A nanobody against a KilA-N domain, mutation by mutation

An arginine projects from a helix in the middle of this binding site, offering a positive tip for hydrogen bonds and a long stem to lean against. It belongs to the target, a KilA-N domain-containing protein from Alteromonadales, and the binder is a nanobody. All structures and outcomes here come from prediction, and none is a laboratory measurement.

Target sequence: MKNITLTFNNITATVYPNEDGMYDLNDIHRAFKLQKTKQPGQWRDSAKAFFENEGKIASVNLGRRGSQTLATQEALYAYAMWCDVEFYMVVVNAFTALTNGGH

Starting nanobody: QVQLVESGGRLVQTGGSLRLSCAASGDTSGTSAYGWFRQAPGKEREFVAAIYVNSGITYYADSVAGRFTISRDNAKNTVALQMNSLKPEDTAIYYCAALEGDSYNDEFDYWGQGTQVTVSS

The predicted pose of the binder on its target:
């Protein structure tokens, strides 16, 4: 999976998956200045439970660097929708543009 | 607990390029992000660019996007800002900053002393 470049709230950032193809929801939340009530650790709905059960979400304790919630692309979509529907559209459009190759 | 030292600021011509460097020392085991901020005389300090340690996510202020590139050398514990297509409005003192833990405050926790960048016409 290649990185994606997103723009939201006049903030443009490049987001990278790790070697397992998973995205860091905490760094995404911080980078785009999403609401404090939408931190990954506050996400507790049935969609999150479903993706956790499917192995699409992982939680990692990084000690003094804090915690890390990792998500596959589809779980990232679910998180983005929980945060803000306009942010969700931005994320989906970024992945769609990458799939289309921009040719 | 984290000390940050910037270098590389100097006088350059409009359209020129400049690379700033920031050396981080001390206990950096808790640092989650590094950033660059700038402050022109009589203005508020403004965000320029940041890089997150764990994910490698980079992000930029609109005024510098496409012209500046932040990067990090994990082995040397340094952060760089490559500045291209410089304009007079980029003239400022540039500060390196470090964010600790998963804090969500609006300001970074540790700051360097700054390096002066001056862009002449």
């Amino acid at each position: 999976m290649k990185n994606i470049t997103l723009t939201f709230n006049n903030i443009t950032a490049t987001v990278y998956p790790n070697e397992d193809g998973m995205y860091d929801l905490n760094d995404i939340h911080r980078a785009f200045k999403l609401q404090k009530t939408k931190q990954p650790g506050q996400w507790r709905d049935s969609a999150k439970a479903f993706f956790e059960n499917e192995g699409k979400i992982a939680s990692v304790n990084l000690g003094r660097r804090g915690s890390q919630t990792l998500a596959t692309q589809e779980a990232l979509y679910a998180y983005a929708m929980w945060c803000d529907v306009e942010f969700y559209m931005v994320v989906v459009n970024a992945f769609t543009a990458l799939t289309n190759g921009g040719h | 607990q984290v000390q940050l030292v910037e270098s590389g600021g100097r006088l350059v011509q409009t359209g020129g390029s400049l690379r700033l460097s920031c050396a981080a020392s001390g206990d950096t085991s808790g640092t989650s992000a590094y950033g660059w901020f700038r402050q022109a005389p009589g203005k508020e300090r403004e965000f320029v660019a940041a890089i997150y340690v764990n994910s490698g996510i980079t992000y930029y202020a609109d005024s510098v996007a496409g012209r500046f590139t932040i990067s990090r050398d994990n082995a040397k514990n340094t952060v760089a800002l490559q500045m291209n297509s410089l304009k007079p409005e980029d003239t400022a003192i540039y500060y390196c900053a470090a964010l600790e833990g998963d804090s969500y405050n609006d300001e970074f926790d540790y700051w360097g002393q700054g390096t002066q960048v001056t862009v002449s016409s």

Residues are numbered sequentially along each chain, without an antibody numbering scheme. The central arginine is target R30. At the start, the nanobody's CDR2 loop lies across that helix and a neighboring strand, CDR1 meets the target loop around R64 and R65, and CDR3 reaches toward target H29 and Q39. Each trial modifies the best design so far, called the working design.

The first trial is G56→A, at a CDR2 glycine that only brushes target Y16. The predicted verdict is detrimental. No reliable binding arrangement emerges, so there are no new contacts to inspect. Glycine allows turns that other residues find costly, and even a methyl group may strain or crowd this one.

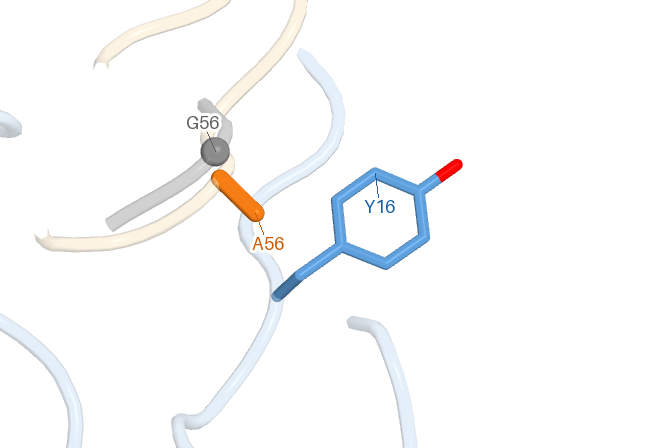
G56→A near target Y16, with the old side chain gray, the new one orange and target residues blue. Only one of the repeated predictions is pictured each time, with dashes for its possible hydrogen bonds; a bond that most other predictions lack is treated as absent in the text.

Y104→T replaces a CDR3 tyrosine resting against target H29, R30 and Q39. Relative to the working design, it is predicted to bind worse, and its placement becomes uncertain. Threonine keeps a hydroxyl but probably cannot reach across this patch.

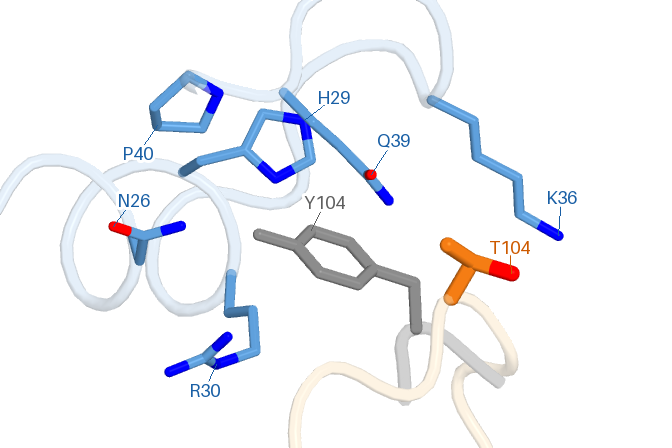
Y104→T beside target H29, R30 and Q39.

G56→V returns to the glycine near target Y16. For this variant, predicted affinity declines, again without a dependable pose. Valine branches close to the backbone, so it would face the same suspected difficulty as alanine.

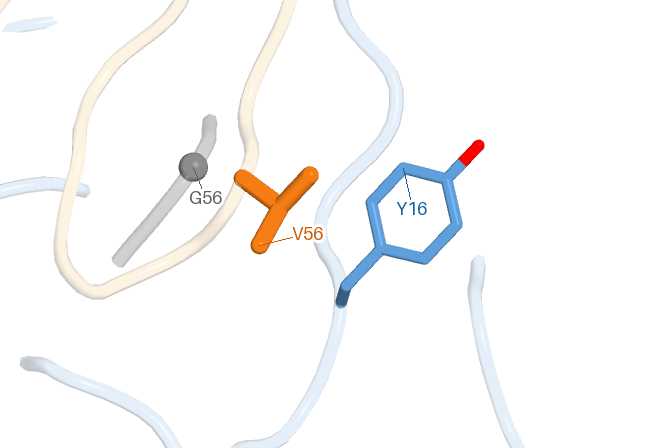
G56→V near target Y16.

S32→K alters a CDR1 serine that grazes target R65. The mutation is judged detrimental in the prediction, with no settled complex. A long, positive lysine may be unwelcome so near the target's arginines.

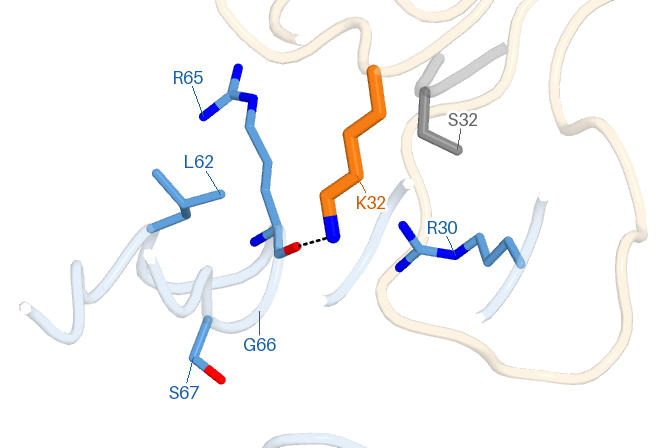
S32→K with target R30, L62 and R65.

N54→P/G56→Y changes a CDR2 asparagine lying against target L62, along with the glycine by target Y16. The pair is expected to bind worse than the working design and cannot be placed reliably. Proline restricts the backbone and tyrosine adds bulk, so either could distort the turn.

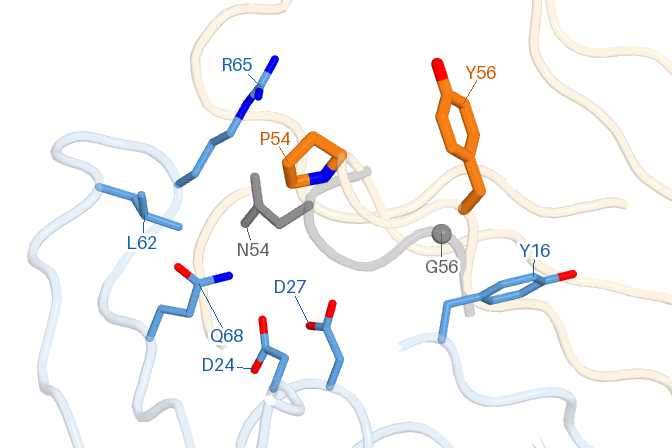
N54→P/G56→Y laid onto the earlier pose, near target Y16, D27 and L62.

V53→D/Y104→A combines a CDR2 valine lightly touching target R65 with the tyrosine on target H29, R30 and Q39. Computed affinity falls, and the pose is uncertain. Aspartate might seem a good partner for arginine, but any benefit could be hidden by the loss of the tyrosine ring.

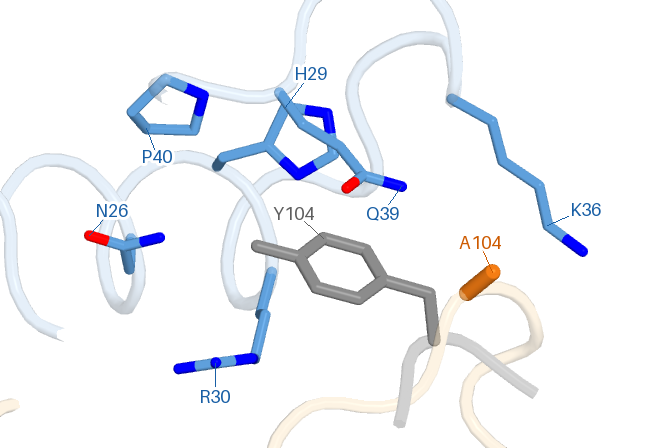
Y104→A laid onto the earlier pose, beside target H29, R30 and Q39.

S55→D replaces a CDR2 serine that sits against target D24 and D27 and hydrogen-bonds to the latter. The predicted effect is harmful, leaving no trustworthy arrangement. The likely cause is a negative charge brought up to an already acidic patch, in place of a hydrogen-bond donor.

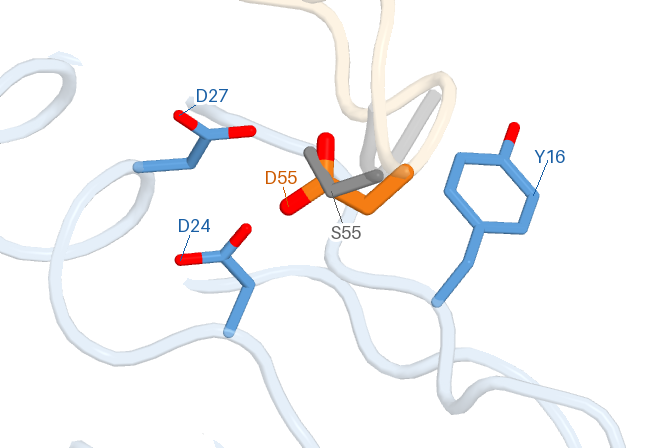
S55→D laid onto the earlier pose, with target Y16, D24 and D27.

T58→L/Y104→S changes a CDR2 threonine whose backbone pairs with that of target T14, plus the tyrosine on target H29, R30 and Q39. Against the working design, predicted binding is weaker and the placement unclear. Leucine could in principle keep the backbone bond, while serine looks too short at 104, but their effects cannot be separated.

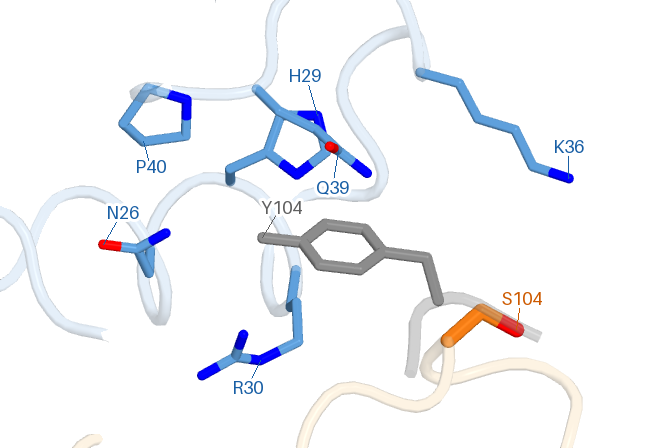
Y104→S beside target H29, R30 and Q39.

T28→R/S32→N/G101→F alters two CDR1 residues that skim target R65 and a CDR3 glycine just reaching target R64, R65 and G66. Modelled affinity declines, with no convincing pose. Extra positive charge or extra bulk beside this loop could be responsible.

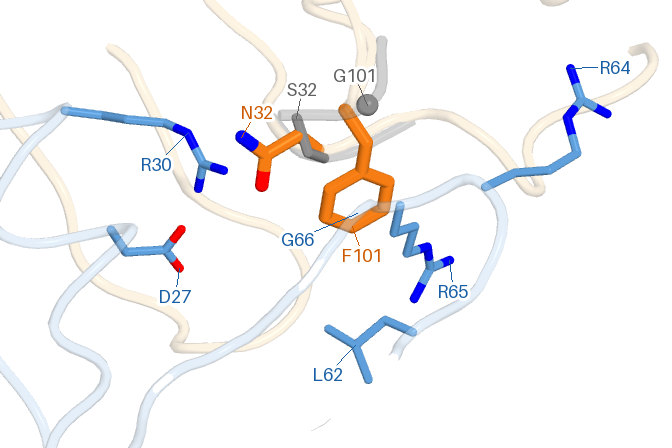
G101→F and S32→N laid onto the earlier pose, near target R30, R64, R65 and G66.

G30→R/G101→N replaces glycines in CDR1 and CDR3, both in faint contact with target R64 and R65. The computed verdict is detrimental, and the complex is again poorly defined. Arginine may be repelled here, and either glycine may be needed for its small size or flexibility.

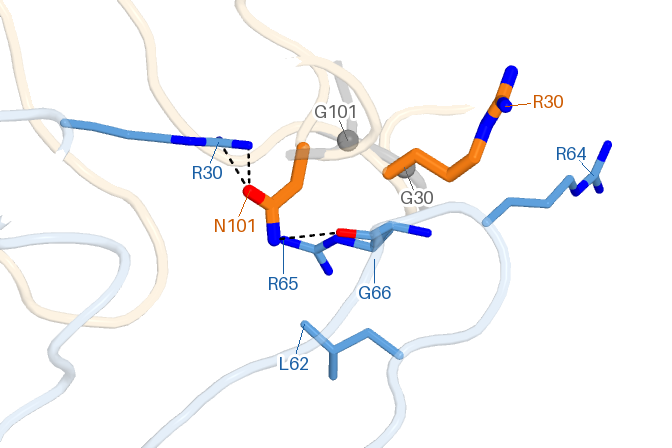
G101→N and G30→R near target R64, R65 and G66.

S29→E changes a CDR1 serine that hydrogen-bonds to target R64 and, through the backbone, to R65. It is predicted to bind better and becomes the working design. Yet the glutamate only brushes those arginines, so direct contacts do not explain the gain. Attraction between opposite charges, which acts at a distance, is a plausible reason.

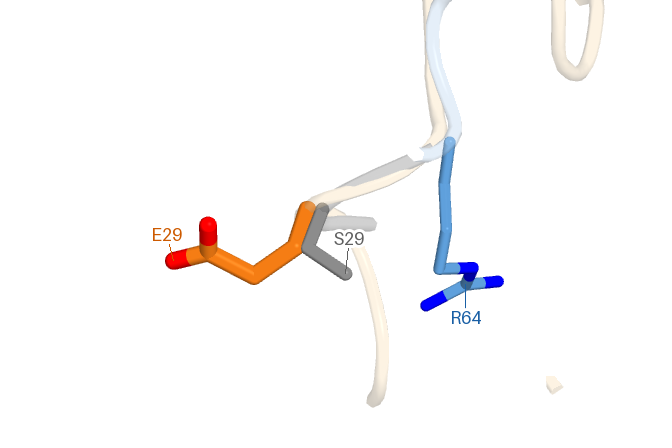
S29→E beside target R64.

Y52→H/Y59→R/Y104→L replaces three tyrosines. Y52 in CDR2 lies on target D27, R30 and A31, Y59 in the same loop on target I11 and A13, and Y104 on target H29, R30 and Q39. Predicted affinity drops sharply, and no reliable pose remains. Disturbing three packing sites together may be too much, though no single mutation can be blamed.

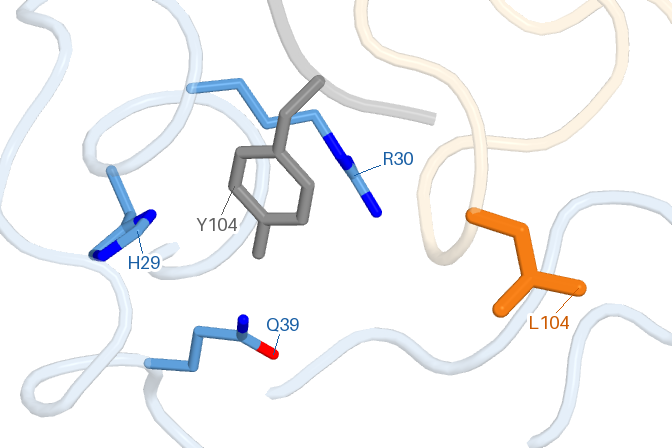
Y104→L laid onto the earlier pose, beside target H29, R30 and Q39.

Y59→K/Y104→Q revisits the tyrosine on target I11 and A13 and the one on target H29, R30 and Q39. The prediction rates the pair beneficial, and both are carried forward. K59 lies along target I11, A13 and A31 and hydrogen-bonds to the A31 backbone. Q104 rests on target H29, bonding to it and to the backbone of target L34, while nanobody S55 gains a backbone bond to target D27. Glutamine may offer a mix of reach and polarity that the other replacements at 104 lack, although the credit belongs to the pair.

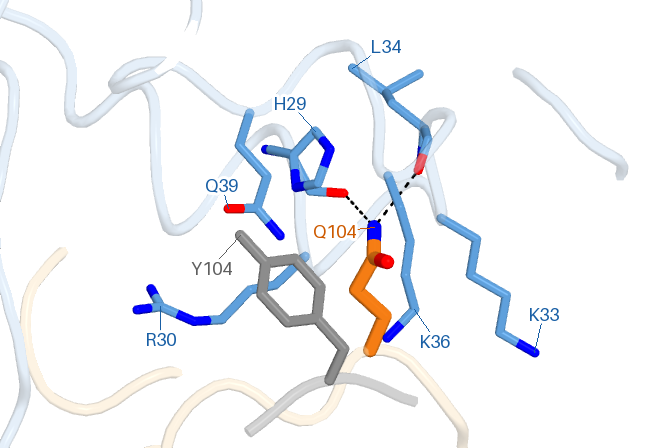
Y104→Q with target H29, R30, L34 and Q39.

Y52→F/K59→Y/N105→D removes the hydroxyl from the ring now on target D27 and A31, restores tyrosine over target I11, A13 and A31, and changes a CDR3 asparagine with no steady contact. Relative to the working design, it is predicted to bind far better, and it takes over that role. F52 covers target D27, R30 and A31, Y59 keeps the packing but loses lysine's hydrogen bond, and D105 makes a backbone hydrogen bond with target R30. Nanobody F47 now meets target I11, G56 and I57 engage target Y16, and S55 gives up its packing on target D24 and D27 and its backbone bond to D27. Better seating of the rings and an acid near R30 could both contribute, but neither is tested alone.

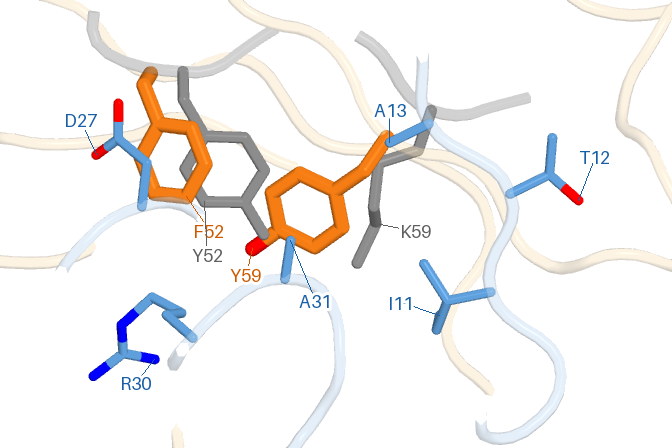
K59→Y and Y52→F against target I11, A13, D27, R30 and A31.

Y59→R/D102→K changes the tyrosine on target I11, A13 and A31 and a CDR3 aspartate resting on target G66. Computed affinity falls steeply. R59 keeps I11 and A13 but loses A31 and comes close to the like charge of target K33, while K102 hardly reaches G66. Nanobody S32 and S55 gain contacts, but E29 and T31 lose their backbone bonds to target R65, and F47 leaves target I11. Repulsion is a reasonable suspect. Since lysine at 59 appears in an improved design, the trouble may lie in arginine's particular shape or in the charge reversal at 102.

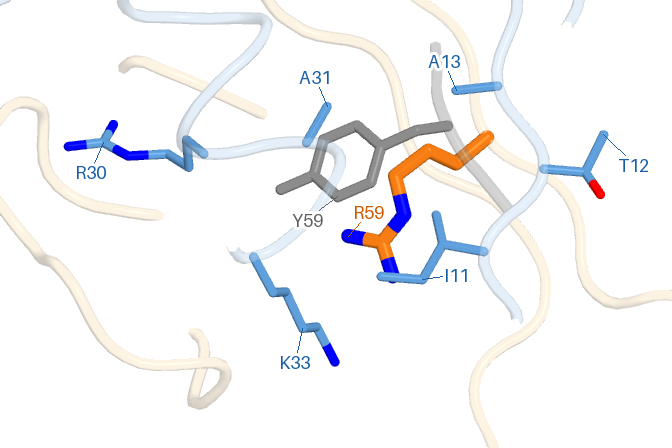
Y59→R with target I11, A13, A31 and K33.

E29→S/F52→G/F108→W alters the glutamate with a backbone bond to target R65, the ring on target D27, R30 and A31, and a CDR3 phenylalanine grazing target R30. The predicted verdict is strongly detrimental, with no dependable pose. The variant undoes an earlier gain, and glycine probably leaves a gap over the helix. The tryptophan's role is unknown.

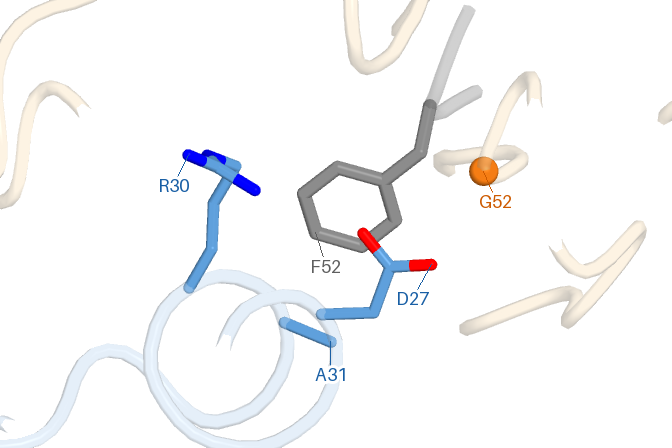
F52→G beside target D27, R30 and A31.

The best design overall therefore carries S29→E/Y52→F/Y104→Q/N105→D, with Y59 back in place. It is predicted to bind far better than the start, and its modelled interface is confident.

Final nanobody: QVQLVESGGRLVQTGGSLRLSCAASGDTEGTSAYGWFRQAPGKEREFVAAIFVNSGITYYADSVAGRFTISRDNAKNTVALQMNSLKPEDTAIYYCAALEGDSQDDEFDYWGQGTQVTVSS

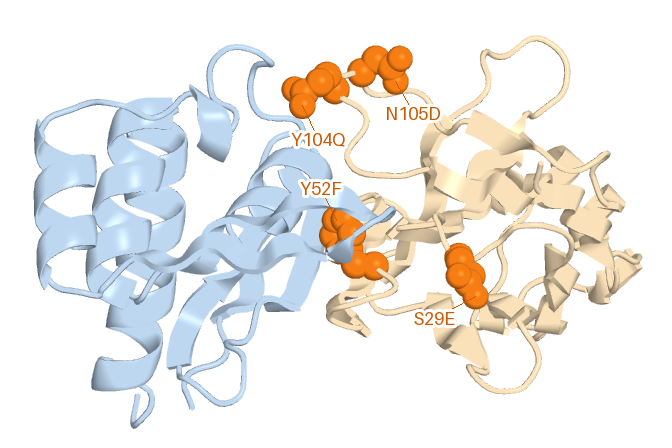
The whole final complex, with the target pale blue, the nanobody pale orange and side chains that differ from the start as orange spheres.

For this target, the predictions favor aromatic rings at nanobody positions 52 and 59, covering the helix at target D27, R30 and A31 and the strand at target I11 and A13. Framework residues extend that surface, with F47 on target I11 and the backbones of Y60 and D62 paired with target T12 and N10. The CDR2 turn does best with glycine at 56, beside target Y16, and serine at 55, bonded to target D27. Position 104 appears to need reach and a polar end, and in the final design its glutamine bonds to target Q39.

Around the target's arginines, the predictions favor acidic or small residues. Nanobody D27 forms a salt bridge with target R64, E29 and T31 make backbone bonds with target R65, and S103 and D105 do the same with target R30. The changes they suggest avoiding are added positive charge near these arginines, an acid at 55, a side chain at 56, a short residue at 104 and loss of the ring at 52. The warnings about 55, 56 and 104, and about lysine at 32, have support from single mutations, while the rest are inferred from combinations.